Student: A tryptophan on a strand marks the site on this target, an ASCH domain-containing protein from Micrococcales.

The target sequence is MMTGSPDPARLDAFWAAVRADQPDLPVERPEAWAFGATPAQADELLALVLEGTKTATASSLWDYEAAGDPLPQVGEVAIVLDGSGRPRAVLETTDVQVVPFDQVGPAHAHAEGEGDRSLEYWRRVHEAFWRTHSEDPRGFAPDMPVVCERIRVVAAPATV

The starting minibinder, 63 residues long, is RPTLEDAAAKMRELLASGRRAEIDSLRLGPYTFSSAEEGDHVWYPIRKAARDRYVYVSSEERR

The predicted pose of the binder on its target:
């Protein structure tokens, strides 16, 4: 059974190794997190990012408002974990747009890299997700504001 | 303001005390909690703000 947060010593070692190659990155270790809700999904989505298939992600602006969190900022970096909680990559946010759900286009859906990468797939799975997991009581609406991020891998050292 | 370690401790407390029904509705600061079935296990991730930002806390076998 996997338990607990990612190992801080492992995260510190990862960040030190990344900064050894790229000293212009921030001295302070960024936040670490995983895509997906399960280890298998985290591994699957990370694989899409590492192979260049996934270059975008989407969130509900209503969830940011409910949480009281600032939106992602262009230039922000994060450590991405695999399904075992191990650090595997550094991502940078390169663009942030807020777009109504029904105006999210096929280019964004393709960049998210999920399923057959179609807009129809993207809409179906994201509507289902927000109907089930939205923190805002409005849940899902066709005009809900979606925070569309573009991301790129800035480091992906071999695992130690 | 609550930290990820505070949220992880809360998750462990709920699981140890058998209060699983409270997990899907719980919030602690910017953190929300959920459960997800995968394979032979139920996973209890902690999310911060966005759909895709999870840190995994624990799992148990499905009954």
């Amino acid at each position: 059974m996997m338990t607990g947060s990612p190992d801080p010593a492992r995260l510190d070692a990862f960040w030190a190794a990344v900064r050894a190659d790229q000293p212009d990155l921030p001295v302070e270790r960024p936040e670490a997190w995983a895509f997906g809700a399960t280890p298998a999904q985290a591994d699957e989505l990370l694989a899409l990012v590492l192979e260049g298939t996934k270059t975008a992600t989407a969130s509900s602006l209503w969830d940011y408002e409910a949480a009281g969190d600032p939106l992602p900022q262009v230039g922000e970096v994060a450590i991405v974990l695999d399904g075992s909680g191990r650090p595997r990559a550094v991502l940078e946010t390169t663009d942030v747009q807020v777009v109504p759900f029904d105006q999210v286009g096929p280019a964004h859906a393709h960049a998210e890299g999920e399923g057959d990468r179609s807009l129809e797939y993207w809409r179906r799975v994201h509507e289902a997700f927000w109907r089930t997991h939205s923190e805002d009581p409005r849940g899902f609406a066709p005009d809900m504001p979606v925070v569309c991020e573009r991301i790129r891998v800035v480091a992906a050292p071999a695992t130690v | 303001r609550p930290t990820l370690e505070d949220a992880a401790a809360k998750m462990r407390e709920l699981l140890a005390s058998g209060r699983r029904a409270e997990i899907d509705s719980l919030r602690l600061g910017p953190y929300t909690f959920s459960s997800a079935e995968e394979g032979d296990h139920v996973w209890y991730p902690i999310r911060k703000a966005a759909r895709d930002r999870y840190v995994y806390v624990s799992s148990e076998e499905r009954r």

How is each mutation judged?

Tutor: Every effect rests on how a prediction rates the interface, so structures and outcomes alike are computed, not measured.

Student: The first step is P45L, in the binder's fourth strand. What happens?

Tutor: The proline only grazes target A37. With leucine the predicted effect is negative, and the binder has no reliable placement. Proline restricts the backbone, so its value may lie in shaping the strand.

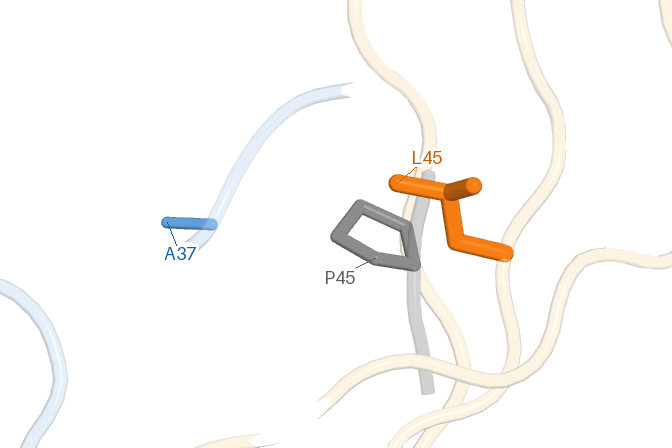
P45L near target A37, with the old side chain gray, the new one orange and target residues blue. Only one of the repeated predictions is pictured each time, with dashes for its possible hydrogen bonds; the text goes by what most predictions agree on, which may be fewer bonds.

Student: What about Y54Q, in the fifth strand?

Tutor: Binder Y54 pairs its backbone with target A34 and rests against G36 and A37. The predicted effect is negative, with no dependable pose. A flexible, polar glutamine may cover that loop poorly.

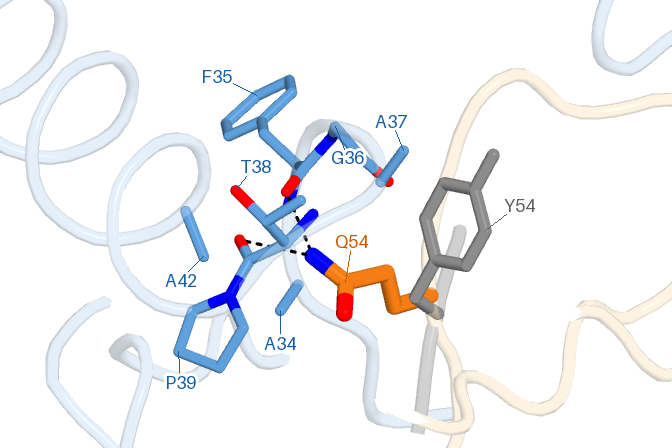
Y54Q beside target A34, G36 and A37.

Student: And Y54F, which keeps a ring for that same loop?

Tutor: Here too the prediction is negative and the pose uncertain. Only the hydroxyl is removed, so it seems to matter, though the tyrosine's contacts do not show why.

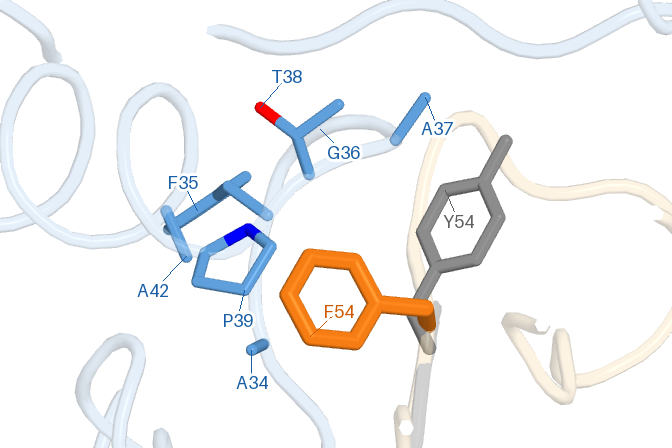
Y54F beside target A34, G36 and A37.

Student: How does R1V/R47A/A49L/D52N fare?

Tutor: Binder R47 forms salt bridges with target D63 and E135 and hydrogen bonds to the H133 backbone. Binder A49 and D52 brush the target, while R1 has no lasting contact. The set has a negative predicted effect and no settled pose. Losing the arginine's bridges is a plausible cause, but no mutation is isolated.

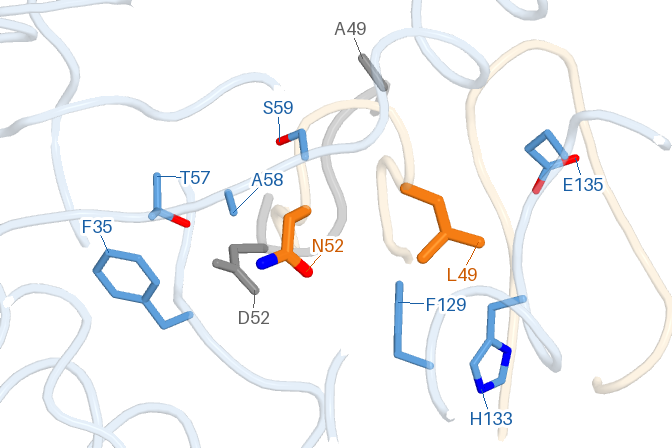
D52N and A49L near target F129, H133 and E135.

Student: What does T32V do in the second strand?

Tutor: The threonine touches target E135 and hydrogen bonds to it. The predicted effect is neutral, so the starting design stays. Valine, similar in shape, keeps the packing without the bond, which suggests that bond adds little.

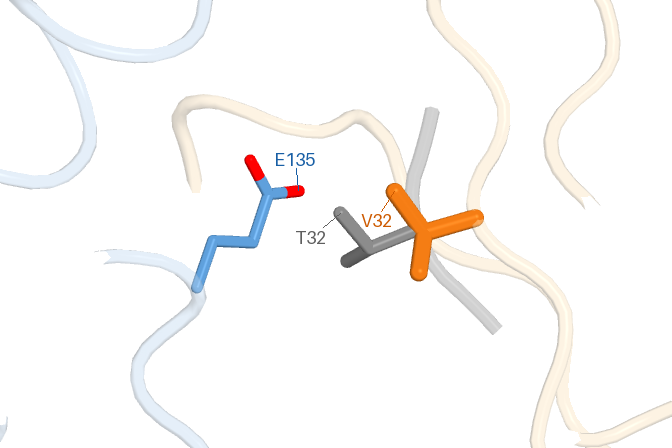
T32V beside target E135.

Student: And V55Y, in the fifth strand?

Tutor: Binder V55 leans on target P6. This step also comes out neutral and is not kept. The tyrosine lies against target E31 and the tryptophan, W33, and hydrogen bonds to E31. It gives up P6, however, so gains and losses may cancel.

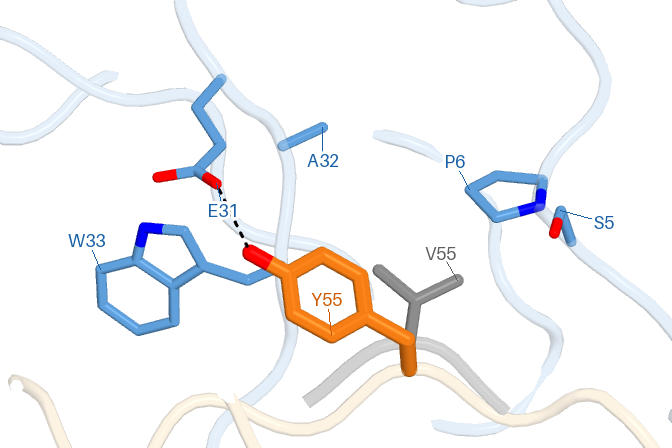
V55Y among target P6, E31 and W33.

Student: What comes of A36M/R51W/Y54M/V55D?

Tutor: Binder A36 skims target A37 and T38, and binder R51 skims target S59, while Y54 and V55 make the fifth-strand contacts already described. The predicted effect is strongly negative, leaving no trustworthy pose. Aspartate is a poor strand former and might disturb the pairing, but any of the four could contribute.

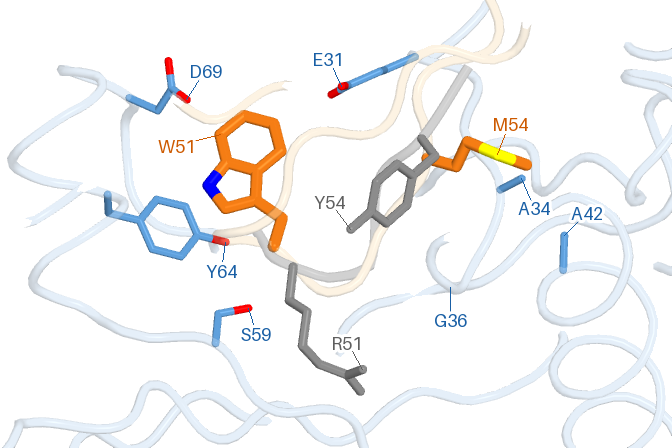
Y54M and R51W near target A34, G36 and S59.

Student: What about H41R/K48D/D52N/Y54I?

Tutor: In the binder's fourth strand, H41 has no stable partner and K48 forms a salt bridge with target E31. In the fifth, D52 touches only lightly and Y54 pairs with target A34. The predicted effect is strongly positive, and this becomes the best design so far.

The pose shifts. Binder N52 settles against target F129 and H133 and hydrogen bonds to the H133 backbone. Binder I54 keeps the A34 pairing and covers target G36, A37 and T38, while binder R41 bonds to the backbone of target M1. Binder D48 lands near target D69, a like charge, so not every change need be helpful. The four share the credit.

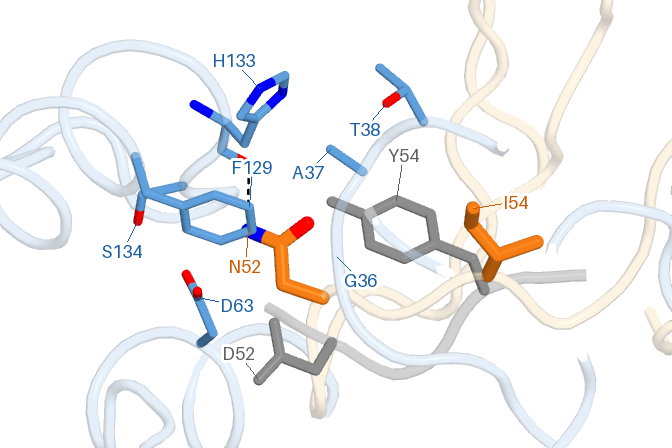
Y54I and D52N with target G36, A37, T38, F129 and H133.

Student: From that design, what does A49N/N52F/V57L/S58H do?

Tutor: Binder A49 rests on target E135, N52 on F129 and H133. Binder V57 pairs with the backbone of target S5, and S58 grazes T3 and G4. The prediction turns sharply negative, with no clear placement. Phenylalanine cannot make an amide's hydrogen bond, which is one possible cause among several.

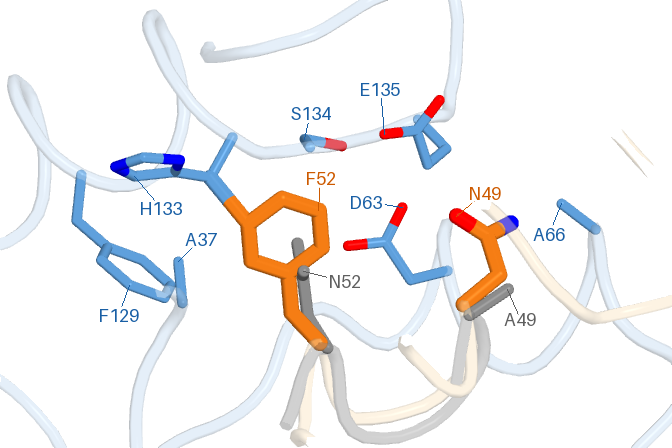
N52F and A49N near target F129, H133 and E135.

Student: And E38L/R41L/A50I/S58H?

Tutor: Binder E38 lies against target P39 and A40, bonding to the A40 backbone, and binder A50 sits against target Y64 and D69. Binder R41 and S58 meet the target's N-terminal stretch. A large negative effect is predicted, and the pose is unresolved. Leucines cannot replace side-chain hydrogen bonds, and isoleucine may crowd the alanine's spot, but these causes cannot be separated.

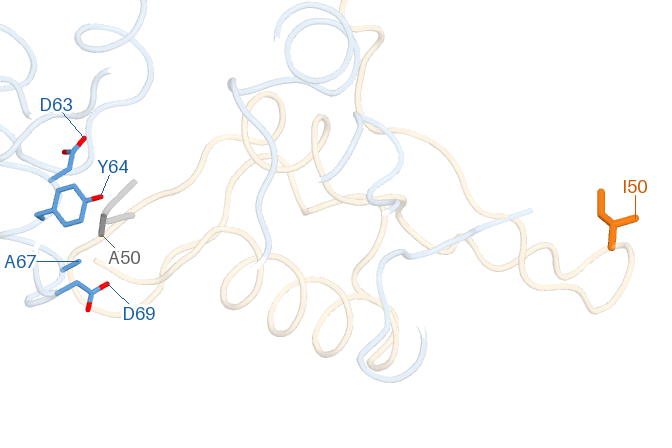
A50I laid onto the earlier design's pose, near target Y64 and D69.

Student: What happens with Y56V alone?

Tutor: In the best design so far, this fifth-strand tyrosine lies on target G4 and S5. The predicted effect is strongly negative, without a reliable pose. Valine is probably too short to cover those small residues as a broad ring does.

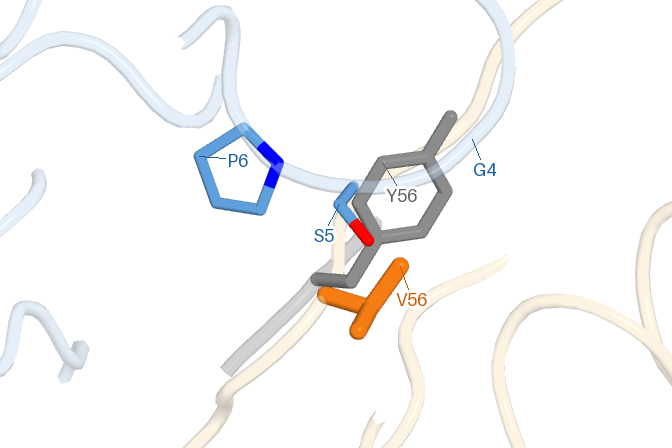
Y56V beside target G4, S5 and P6.

Student: And N52D, restoring the original residue where asparagine meets target F129 and H133?

Tutor: That is strongly negative in the prediction, and no firm pose emerges. Asparagine can donate a hydrogen bond to a backbone carbonyl, whereas aspartate cannot and brings a charge that is costly to bury. That may be why the amide matters in this design.

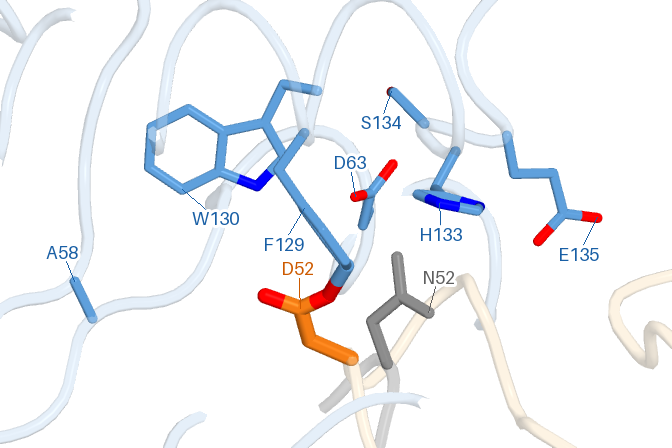
N52D among target D63, F129 and H133.

Student: How about I54V?

Tutor: The isoleucine spans target G36, A37 and T38. Trimming it by one carbon has a large negative predicted effect and leaves the placement uncertain. Valine suits strands well, so lost packing is the likelier reason.

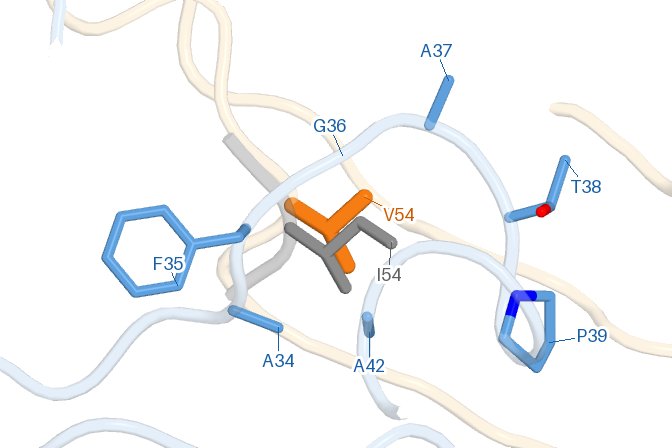
I54V beside target G36, A37 and T38.

Student: And I54F, offering that loop a larger side chain?

Tutor: Again the predicted effect is strongly negative, with no dependable pose. Since both smaller and larger hydrophobic residues fall short, the loop seems to select for shape.

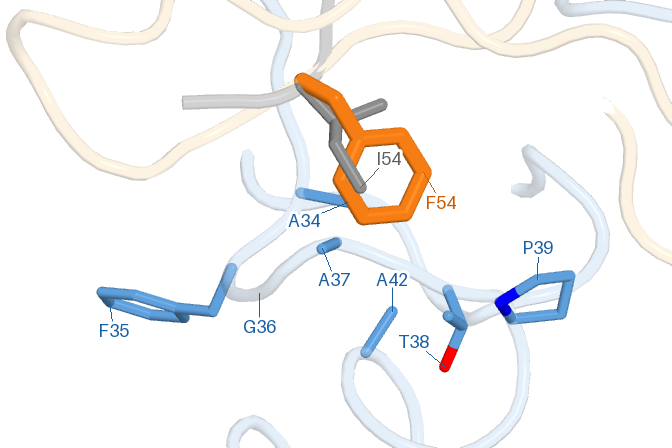
I54F beside target G36, A37 and T38.

Student: What does D24G do?

Tutor: Binder D24 sits in a loop with no regular target contact. The predicted effect is positive, and the mutation is carried forward. Glycine makes no lasting contact either, so the interface does not explain the gain. Perhaps its backbone freedom eases the turn.

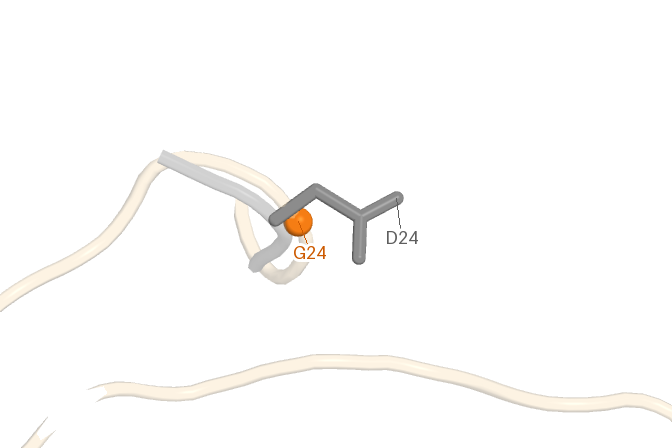
D24G, with no target residue close enough to draw.

Student: And A36V, in the third strand?

Tutor: In the best design so far, this alanine has no consistent target partner. The step has a positive predicted effect and is kept. Valine reaches target T38, and its branched side chain also favors strands, so both packing and folding may benefit.

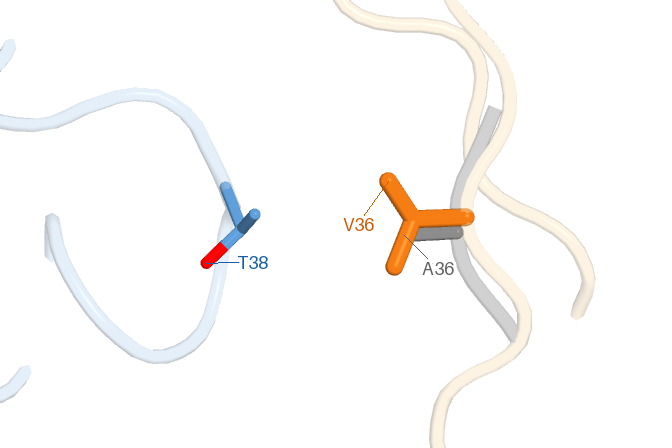
A36V beside target T38.

Student: What about L28I, in the first strand?

Tutor: Binder L28 makes no sustained contact with the target. The prediction is strongly negative, and the pose is in doubt. Target contacts offer no explanation, though moving the side chain's branch might upset the binder's own packing.

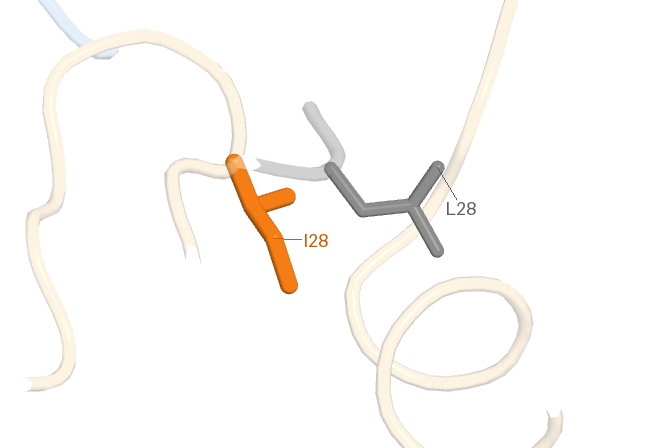
L28I laid onto the earlier design's pose, with no target residue close enough to draw.

Student: How does V57A fare?

Tutor: The valine pairs backbone to backbone with target S5. Alanine has a large negative predicted effect. The pairing survives and even gains a bond to S5, but distant contacts rearrange. Binder R51 picks up target Y64 and D69, while binder R27 and A49 lose target E135 and binder R1 loses target A67. Valine may help hold the strand in position, although the local contacts do not account for the drop.

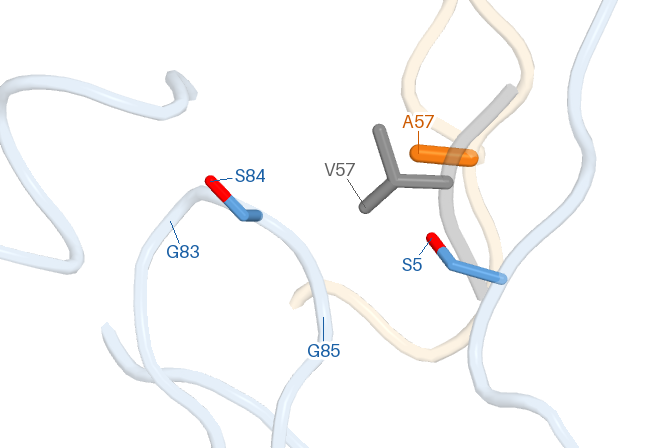
V57A near target S5, G83, S84 and G85.

Student: And E38F/D48R/A50S/R51G?

Tutor: Binder E38 meets target P39 and A40, D48 is near D69, and A50 touches Y64 and D69. Binder R51 now forms a salt bridge with target E31 and lies on W33. The predicted effect is strongly negative, with no credible pose. Any relief of repulsion at position 48 may be outweighed by losses at the others, but the step cannot tell them apart.

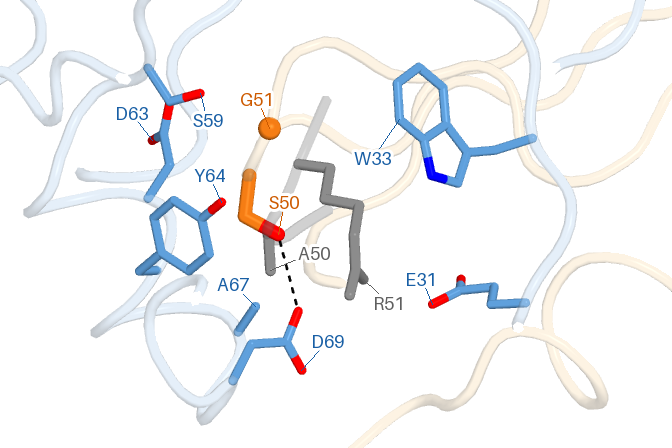
A50S and R51G near target E31, W33, Y64 and D69.

Student: Which design is best overall?

Tutor: It carries D24G/A36V/H41R/K48D/D52N/Y54I. Against the start, the predicted effect is strongly positive, and the interface is modelled with confidence.

Its sequence is RPTLEDAAAKMRELLASGRRAEIGSLRLGPYTFSSVEEGDRVWYPIRDAARNRIVYVSSEERR

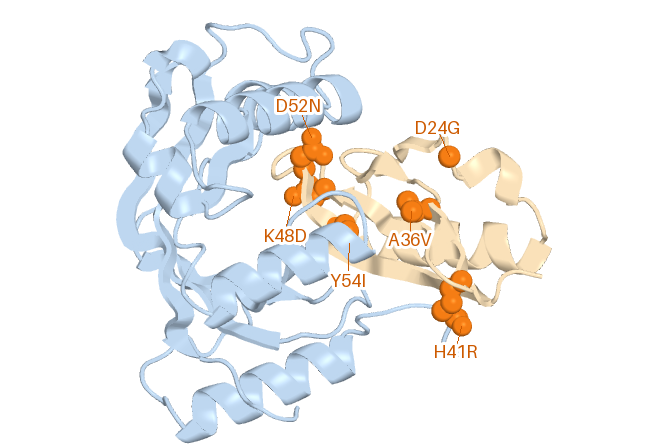
The final complex, with the target pale blue, the binder pale orange and side chains that differ from the start as orange spheres.

Student: So what does this target want from a binder?

Tutor: The predictions favor a strand that pairs with the backbones of target A34 and S5. Along it, single mutations support an amide at binder position 52 for target F129 and H133, isoleucine at 54 for the G36 to T38 loop, a broad tyrosine at 56 for G4 and S5, and valine over alanine at 57. They also favor valine at binder position 36, against target T38, and, away from the interface, glycine at 24 and leucine at 28.

Other contacts appear in the model without being tested singly. Binder R51 and R53 both lie on target W33, binder R27 and R47 engage target E135 and H133 respectively, and binder E38 and W43 rest on target P39.

The predictions argue against aspartate at binder position 52, valine or phenylalanine at 54, and smaller side chains at 56 or 57. Even conservative swaps along this strand can carry a large predicted cost.